# Exploring nanobody mutations against phosphoribosyl-ATP pyrophosphatase

The target is phosphoribosyl-ATP pyrophosphatase from Burkholderia pseudomallei.

Target sequence: MTQSTTEDTLLRLAAVIDSRKGGDPEQSYVSRLFHKGDDAILKKIGEEATEVVLAAKDVRQGGAPSALVGEVADLWFHCLVALSHFDLSPADVIAELERREGMSGIEEKALRKRREREENGG

Starting nanobody, numbered sequentially rather than by an antibody scheme: QVQLQESGGGLVQAGGSLRLSCTTSGFLLDLSVFSWFRQAPGEEREFVGRISIVLGSTRYADSVKGRFTISRDNAKNTFYLQMNSLKTEDTAVYYCAARELGRKEDYWGQGTQVTVSS

Computed backbone of the complex, before any changes:
Amino acid sequence: MTQSTTEDTLLRLAAVIDSRKGGDPEQSYVSRLFHKGDDAILKKIGEEATEVVLAAKDVRQGGAPSALVGEVADLWFHCLVALSHFDLSPADVIAELERREGMSGIEEKALRKRREREENGG
Amino acid sequence: QVQLQESGGGLVQAGGSLRLSCTTSGFLLDLSVFSWFRQAPGEEREFVGRISIVLGSTRYADSVKGRFTISRDNAKNTFYLQMNSLKTEDTAVYYCAARELGRKEDYWGQGTQVTVSS
């Protein structure tokens, strides 16, 4: 196995999920979700989000962190199904996050200039 | 209907080798995690090893590391457990199991008996 990045892994998973559109709902859970439609996919996202909240509260009380990771993985999985249903991919989400980071860079640059003025003005 | 069927069990001498097969049907495998478990008489079912197809990773129980290897034959929808350097403690019924990513439930095979004689 060659080295891969987290983005590569998510893109591979998304591609396999996308390949299940129009597939046999009796042979694939994901094909069944697509067959049932977006309400079924959205319901799973809500359910898994609740499980994440419960698992996180359990970790605060001494529960296993691996349970939280498991529930987040289930949530991410169903989010990938939803993205695919709307002809989107994890790359679109990453691009949006990168766009927001660029705005933070502009804010950071402005803050540095303000501090320089304050130091010089005494 | 998803079905898993183990085969390849039998009687083998200690120090010997055996290869178990798990043949799958009614199921598309590339979004799945596959595991081997075993159960000796009077014991709880014990994890042996796991392979994740999408992630390309394997994991083994400490008691079998270095002796057992899981592999896949994509062309035959079949998963293997290669068991080397067998010990009498490896005597058990061996089960294969599968889980689709995103689900919490496992599918189970019926089991195959492995008996290691001294």

All structures and binding outcomes here are computed predictions, not measurements.

## Variant 1

Does G26R + L28I weaken or strengthen binding to the target?

Result: It weakens predicted binding. Both positions lie in the binder's CDR1, where G26 grazes target E26 and Q27, and L28 rests against target R20. Arginine adds bulk and charge, while isoleucine moves a branch closer to the backbone. The variant cannot be placed reliably on the target, so neither mutation can be singled out. The starting design remains the parent sequence.

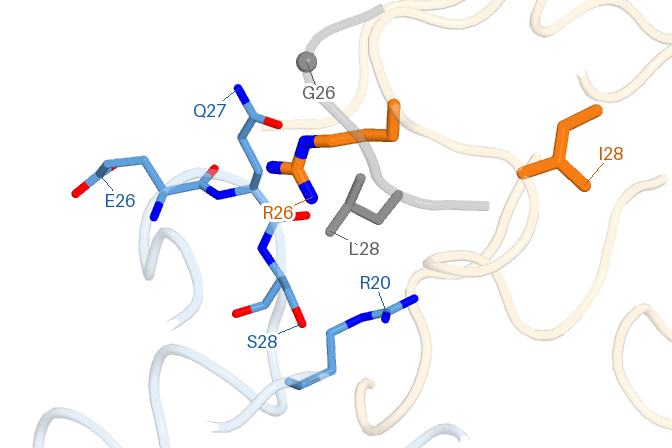
G26R + L28I laid onto the parent's pose near target R20, E26, Q27 and S28, with old side chains gray, new ones orange and target residues blue. Each close-up shows one of several predicted models, with close polar atoms joined by dashes; the text follows the consensus of the predictions, so the two can differ.

## Variant 2

Should I prioritize F27S when choosing which binders to make?

Result: No, deprioritize it; predicted binding falls sharply. F27 in CDR1 only brushes target Q27, yet with serine there is no dependable binding position. So slight a contact does not explain the loss. The aromatic ring may instead support the shape of the binder's own loop.

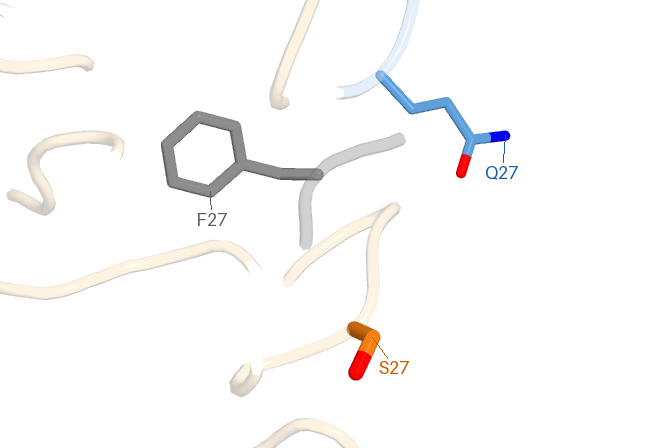
F27S laid onto the parent's pose, beside target Q27.

## Variant 3

Would one anticipate F27Y + L31M + E100D to bind less well than the parent sequence?

Result: Yes, much weaker binding is predicted. In the parent's CDR1, F27 skims target Q27, and L31 sits on a hydrophobic patch of target V16, I17 and V30. In CDR3, E100 lies against target Y29 and hydrogen-bonds to its backbone.

The variant's placement is uncertain. The shorter aspartate might not reach that backbone, and flexible methionine might fit the patch less well, but the mutations cannot be judged separately.

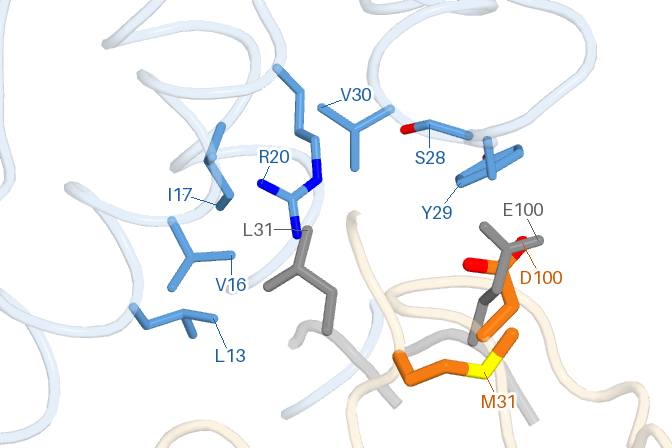
L31M and E100D, with target residues including V16, I17, Y29 and V30.

## Variant 4

Does G26Y favor binding or disfavor it?

Result: The prediction strongly disfavors it. Binder G26 has only glancing contact with target E26 and Q27, and the tyrosine variant finds no convincing fit. Both variants with a large residue here have fared worse, suggesting that CDR1 needs glycine's small size or backbone freedom.

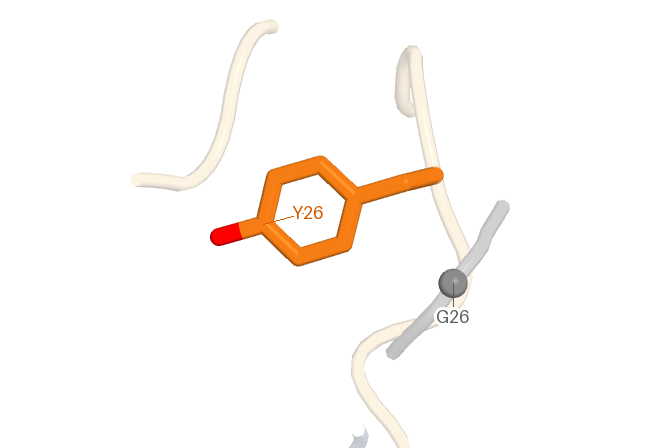
G26Y, with no target residue close enough to be drawn.

## Variant 5

Does L101I + K104R weaken or strengthen binding?

Result: It greatly weakens predicted binding. In the parent's CDR3, L101 leans on target F77, and K104 forms salt bridges with an acidic cluster of target E48, E71 and D74. The variant yields no trustworthy complex, although it preserves both hydrophobicity and charge. Shape may therefore matter: isoleucine branches earlier than leucine, and arginine's broad tip differs from lysine's compact one. Either mutation, or both, could be responsible.

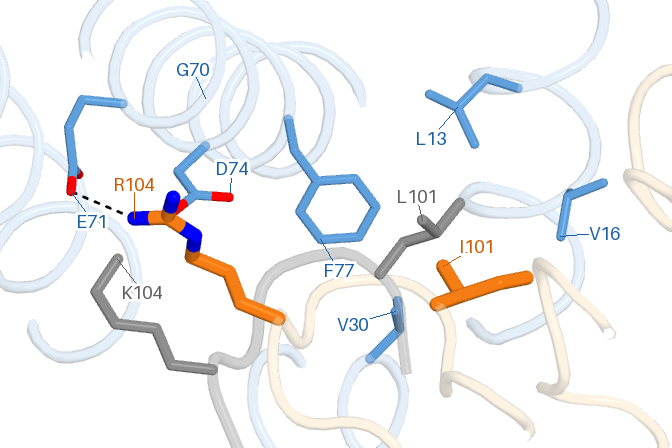
L101I + K104R, with target residues including E71, D74 and F77.

## Variant 6

Should I prioritize L31V + E100G + L101I?

Result: No; binding is expected to drop steeply. These mutations alter the binder's contacts with the target's V16, I17 and V30 patch, with its Y29 and with its F77, respectively. Valine has less reach than leucine, glycine removes the glutamate side chain, and isoleucine reshapes a hydrophobic contact. Each is a plausible cost, but the modelled complex is too uncertain to show which matters.

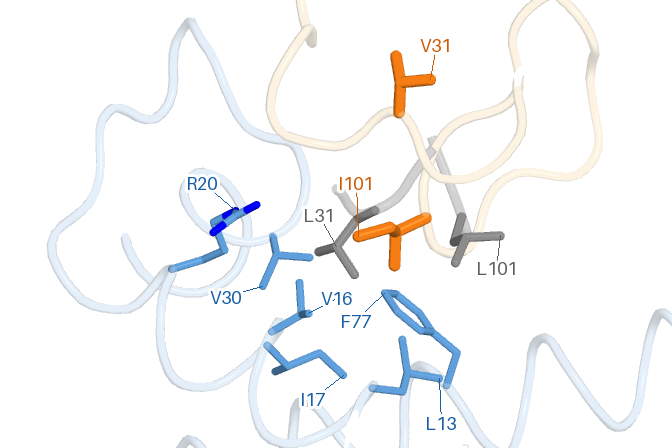
L101I and L31V, with target residues including V16, I17, V30 and F77.

## Variant 7

Would one anticipate the L28D variant to bind less well than the parent sequence?

Result: No; one would anticipate far better binding, according to the prediction. Leucine at this CDR1 position simply rests on target R20. Aspartate keeps that contact and adds a salt bridge to the same arginine. It also touches and hydrogen-bonds to target S28, while its backbone hydrogen-bonds to that of target Q27. Elsewhere, V54 in CDR2 gains contact with target R12.

A site lined by arginine and serine probably suits a small acid because it offers charge and hydrogen-bond partners that leucine's side chain cannot use. L28D is carried forward into the parent sequence.

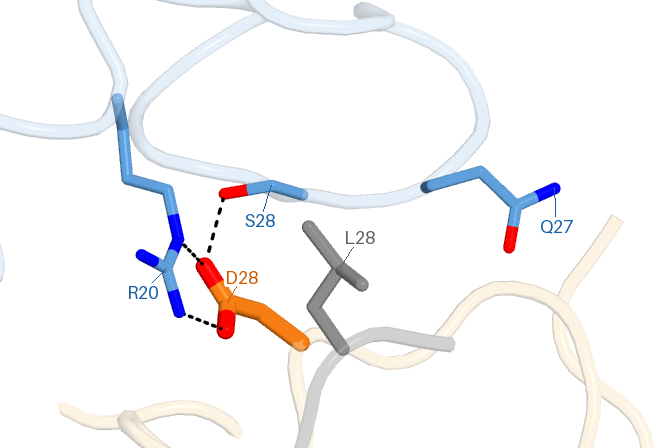
L28D with target R20, Q27 and S28.

## Variant 8

Does D28G favor binding or disfavor it?

Result: It heavily disfavors predicted binding. Glycine gives up the salt bridge and hydrogen bonds of D28, leaving faint contact with target E26, Q27 and S28. The binder also shifts: its D30 picks up target S28 and its L55 meets target T9, but its L31 leaves target V16, I17 and V30. This suggests that D28 helps hold CDR1 in register over the hydrophobic patch. The parent keeps D28.

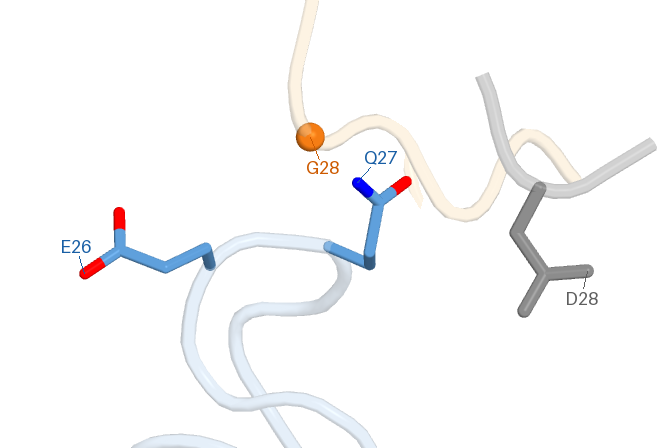
D28G near target E26 and Q27, with the old binder laid onto the new pose.

## Variant 9

Does R103Q weaken or strengthen binding?

Result: Neither; predicted binding is about steady. R103 in CDR3 lies against target Y29, with its positive charge near target R32. Glutamine keeps the tyrosine contact and removes the like-charge pairing. That repulsion may cost little, or its relief may be offset by something else. The parent keeps R103.

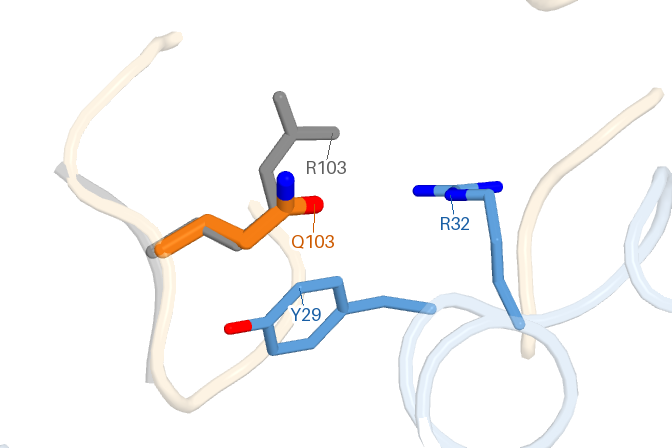
R103Q with target Y29 and R32.

## Variant 10

Should I prioritize G56Q + G102S + R103Y when choosing what to make?

Result: No, deprioritize it; computed binding falls a long way. In CDR2, Q56 settles against target R12, which glycine hardly reached. In CDR3, G102 lightly borders target Y29, E48, D74, F77 and H78, whereas serine presses on Y29 and F77. Binder Y103 makes no lasting contact, giving up arginine's hold on target Y29.

Binder G26 gains a backbone hydrogen bond to target Q27, but E100 loses its bond to the target Y29 backbone. Binder L31 and V54 also lose target I17 and V16, respectively. Serine may be crowding a tight spot, though its effect is not isolated.

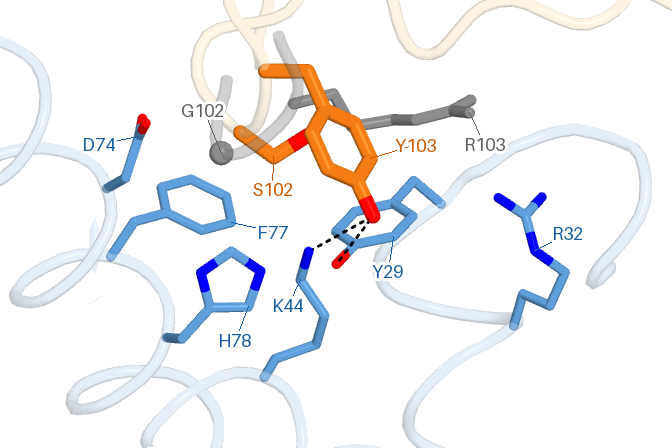
G102S and R103Y, with target residues including Y29, R32, D74 and F77.

## Variant 11

Would one anticipate D30E + G56R to bind less well than the parent sequence?

Result: No; better binding is predicted. In CDR1, E30 retains the salt bridge that D30 makes with target R20, and its longer side chain also rests on target V16. In CDR2, R56 lies against target R12, where glycine made minimal contact.

Arginines can stack despite their like charges, so the added contact may outweigh the repulsion. The gain could come from either mutation, and both join the parent sequence.

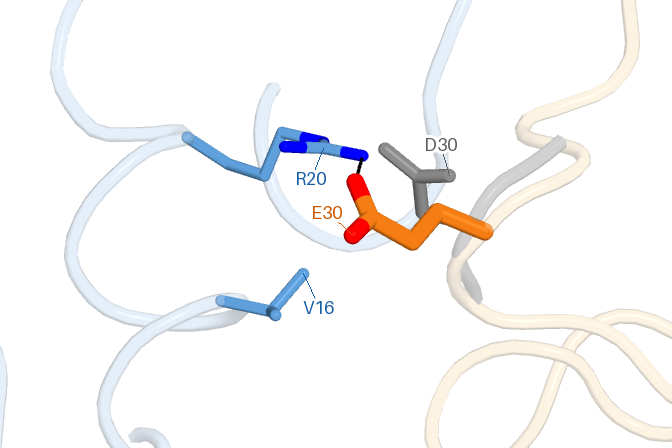
D30E with target V16 and R20.

## Variant 12

Does F27P + R56K + G102P favor binding or disfavor it?

Result: It disfavors modelled binding by a wide margin. Binder P27 grazes target Q27 as phenylalanine did, and K56 keeps both the contact and the like charge at target R12. P102 bears on target Y29 and F77 more firmly than glycine did. Meanwhile, binder R103 parts from target Y29 and R32, and L31 from target I17.

Proline restricts the backbone and could distort either CDR1 or CDR3. As in variant 10, closer contact at binder position 102 accompanies a worse outcome.

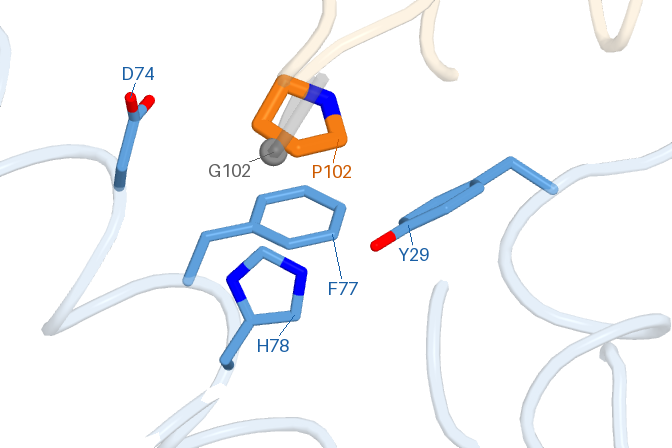
G102P with target Y29, D74, F77 and H78.

## Variant 13

Does L101Y + G102S weaken or strengthen binding?

Result: It is predicted to weaken binding severely. The parent's L101 meets target F77, with G102 tucked close to target Y29, D74 and H78. Enlarging both CDR3 residues and giving each a hydroxyl leaves no credible bound arrangement. Every variant replacing G102 has done much worse, which hints at limited room, although each carries other mutations too.

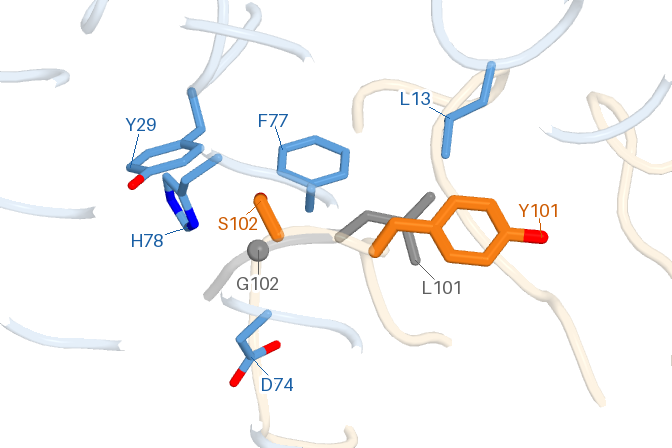
L101Y + G102S with target L13, Y29, D74, F77 and H78.

## Variant 14

Should I prioritize L101W + R103W?

Result: No; predicted binding falls. In CDR3, W101 still meets target F77, as leucine did. W103 sheds the like-charge pairing with target R32, but loses target Y29 and finds no stable partner. The large rings gain no new partners, and like tyrosine before it, tryptophan seems poorly suited to binder position 103.

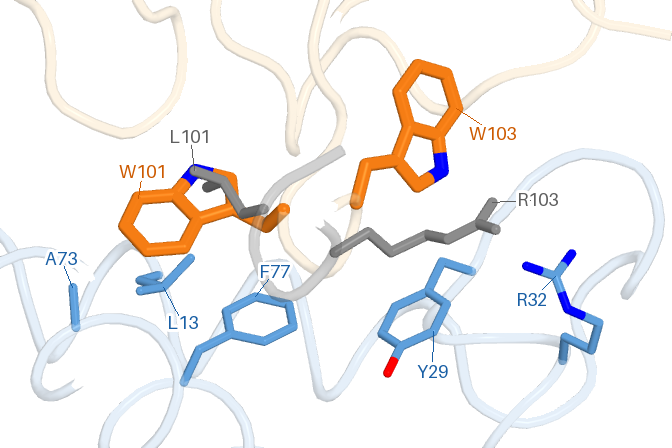
L101W + R103W with target L13, Y29, R32, A73 and F77.

## Variant 15

With E30 and R56 now in the parent sequence, would one anticipate R103Q to make it bind less well?

Result: No, comparable binding is predicted. Glutamine again preserves contact with target Y29 while removing the positive charge near target R32. Binder D28 gains close contact with target R20, and binder E100 with target S28, but these bring no clear benefit. The parent is unchanged.

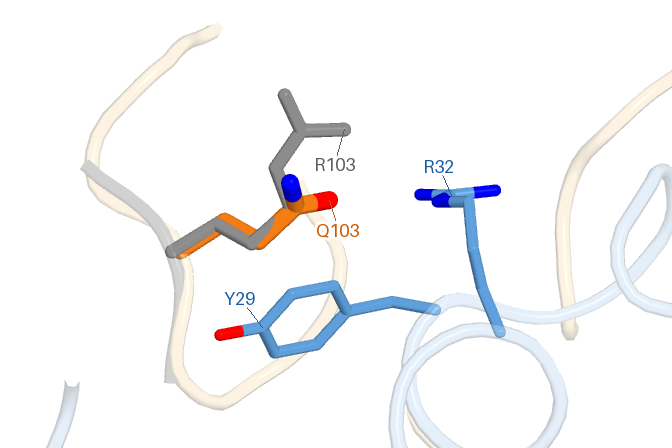
R103Q beside target Y29 and R32.

## Variant 16

Does F34L + S52I + R103Q favor binding or disfavor it?

Result: The prediction favors it. Neither position 34 in CDR1 nor position 52 in CDR2 has a persistent target contact, before or after. Binder Q103 stays on target Y29 without arginine's charge, and L31 loses target I17.

These contacts do not explain the gain. Since R103Q alone changes little, F34L or S52I may help by adjusting how the loops are supported, possibly together with glutamine. All three mutations are carried forward.

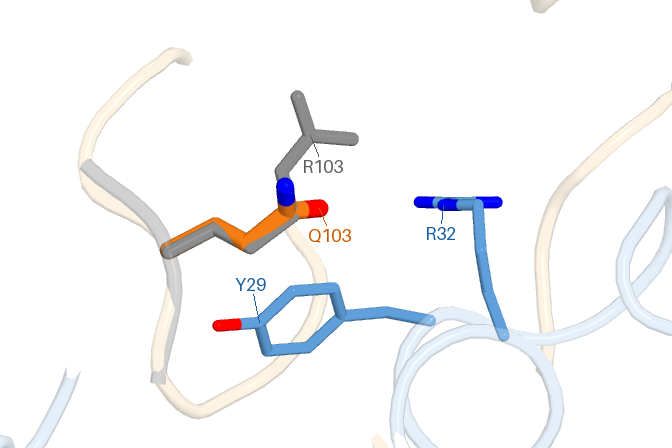
The R103Q mutation of this variant, with target Y29 and R32.

## What this target wants from a binder

The best design is variant 16, which carries L28D + D30E + F34L + S52I + G56R + R103Q. It is predicted to bind far better than the start, and its interface is modelled with confidence.

Final sequence: QVQLQESGGGLVQAGGSLRLSCTTSGFDLELSVLSWFRQAPGEEREFVGRIIIVLRSTRYADSVKGRFTISRDNAKNTFYLQMNSLKTEDTAVYYCAARELGQKEDYWGQGTQVTVSS

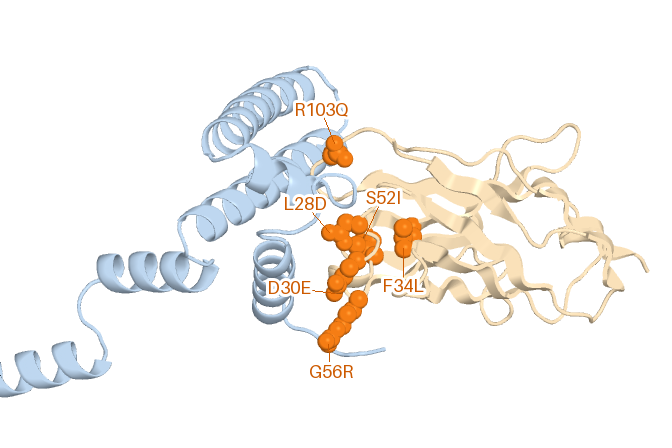
The whole final complex, with the target pale blue, the binder pale orange and side chains that differ from the start as orange spheres.

In CDR1, the predictions favor acidic side chains facing target R20. Aspartate at binder position 28 has the clearest support, and it also hydrogen-bonds with target Q27 and S28. Binder E30 pairs with the same arginine, while L31 covers target V16 and V30.

In CDR2, the favored design sets hydrophobic V54 against target R12, L13 and V16, with a backbone hydrogen bond to R12. Binder L55 rests on target T9, and R56 lies along target R12. Binder L34 and I52 are favored as part of a combination, perhaps for indirect support.

In CDR3, the predictions favor keeping E100 for the target Y29 backbone, L101 for target F77, a compact G102, and K104 for target E48, E71 and D74. The evidence for these comes from contacts and combined mutations. At binder position 103, arginine and glutamine serve about equally.

The predictions argue against bulk at binder position 26, replacing F27, glycine at 28 and, less certainly, aromatic rings at 101 or 103. Even conservative swaps, and changes to residues that scarcely meet the target, can carry a large predicted cost.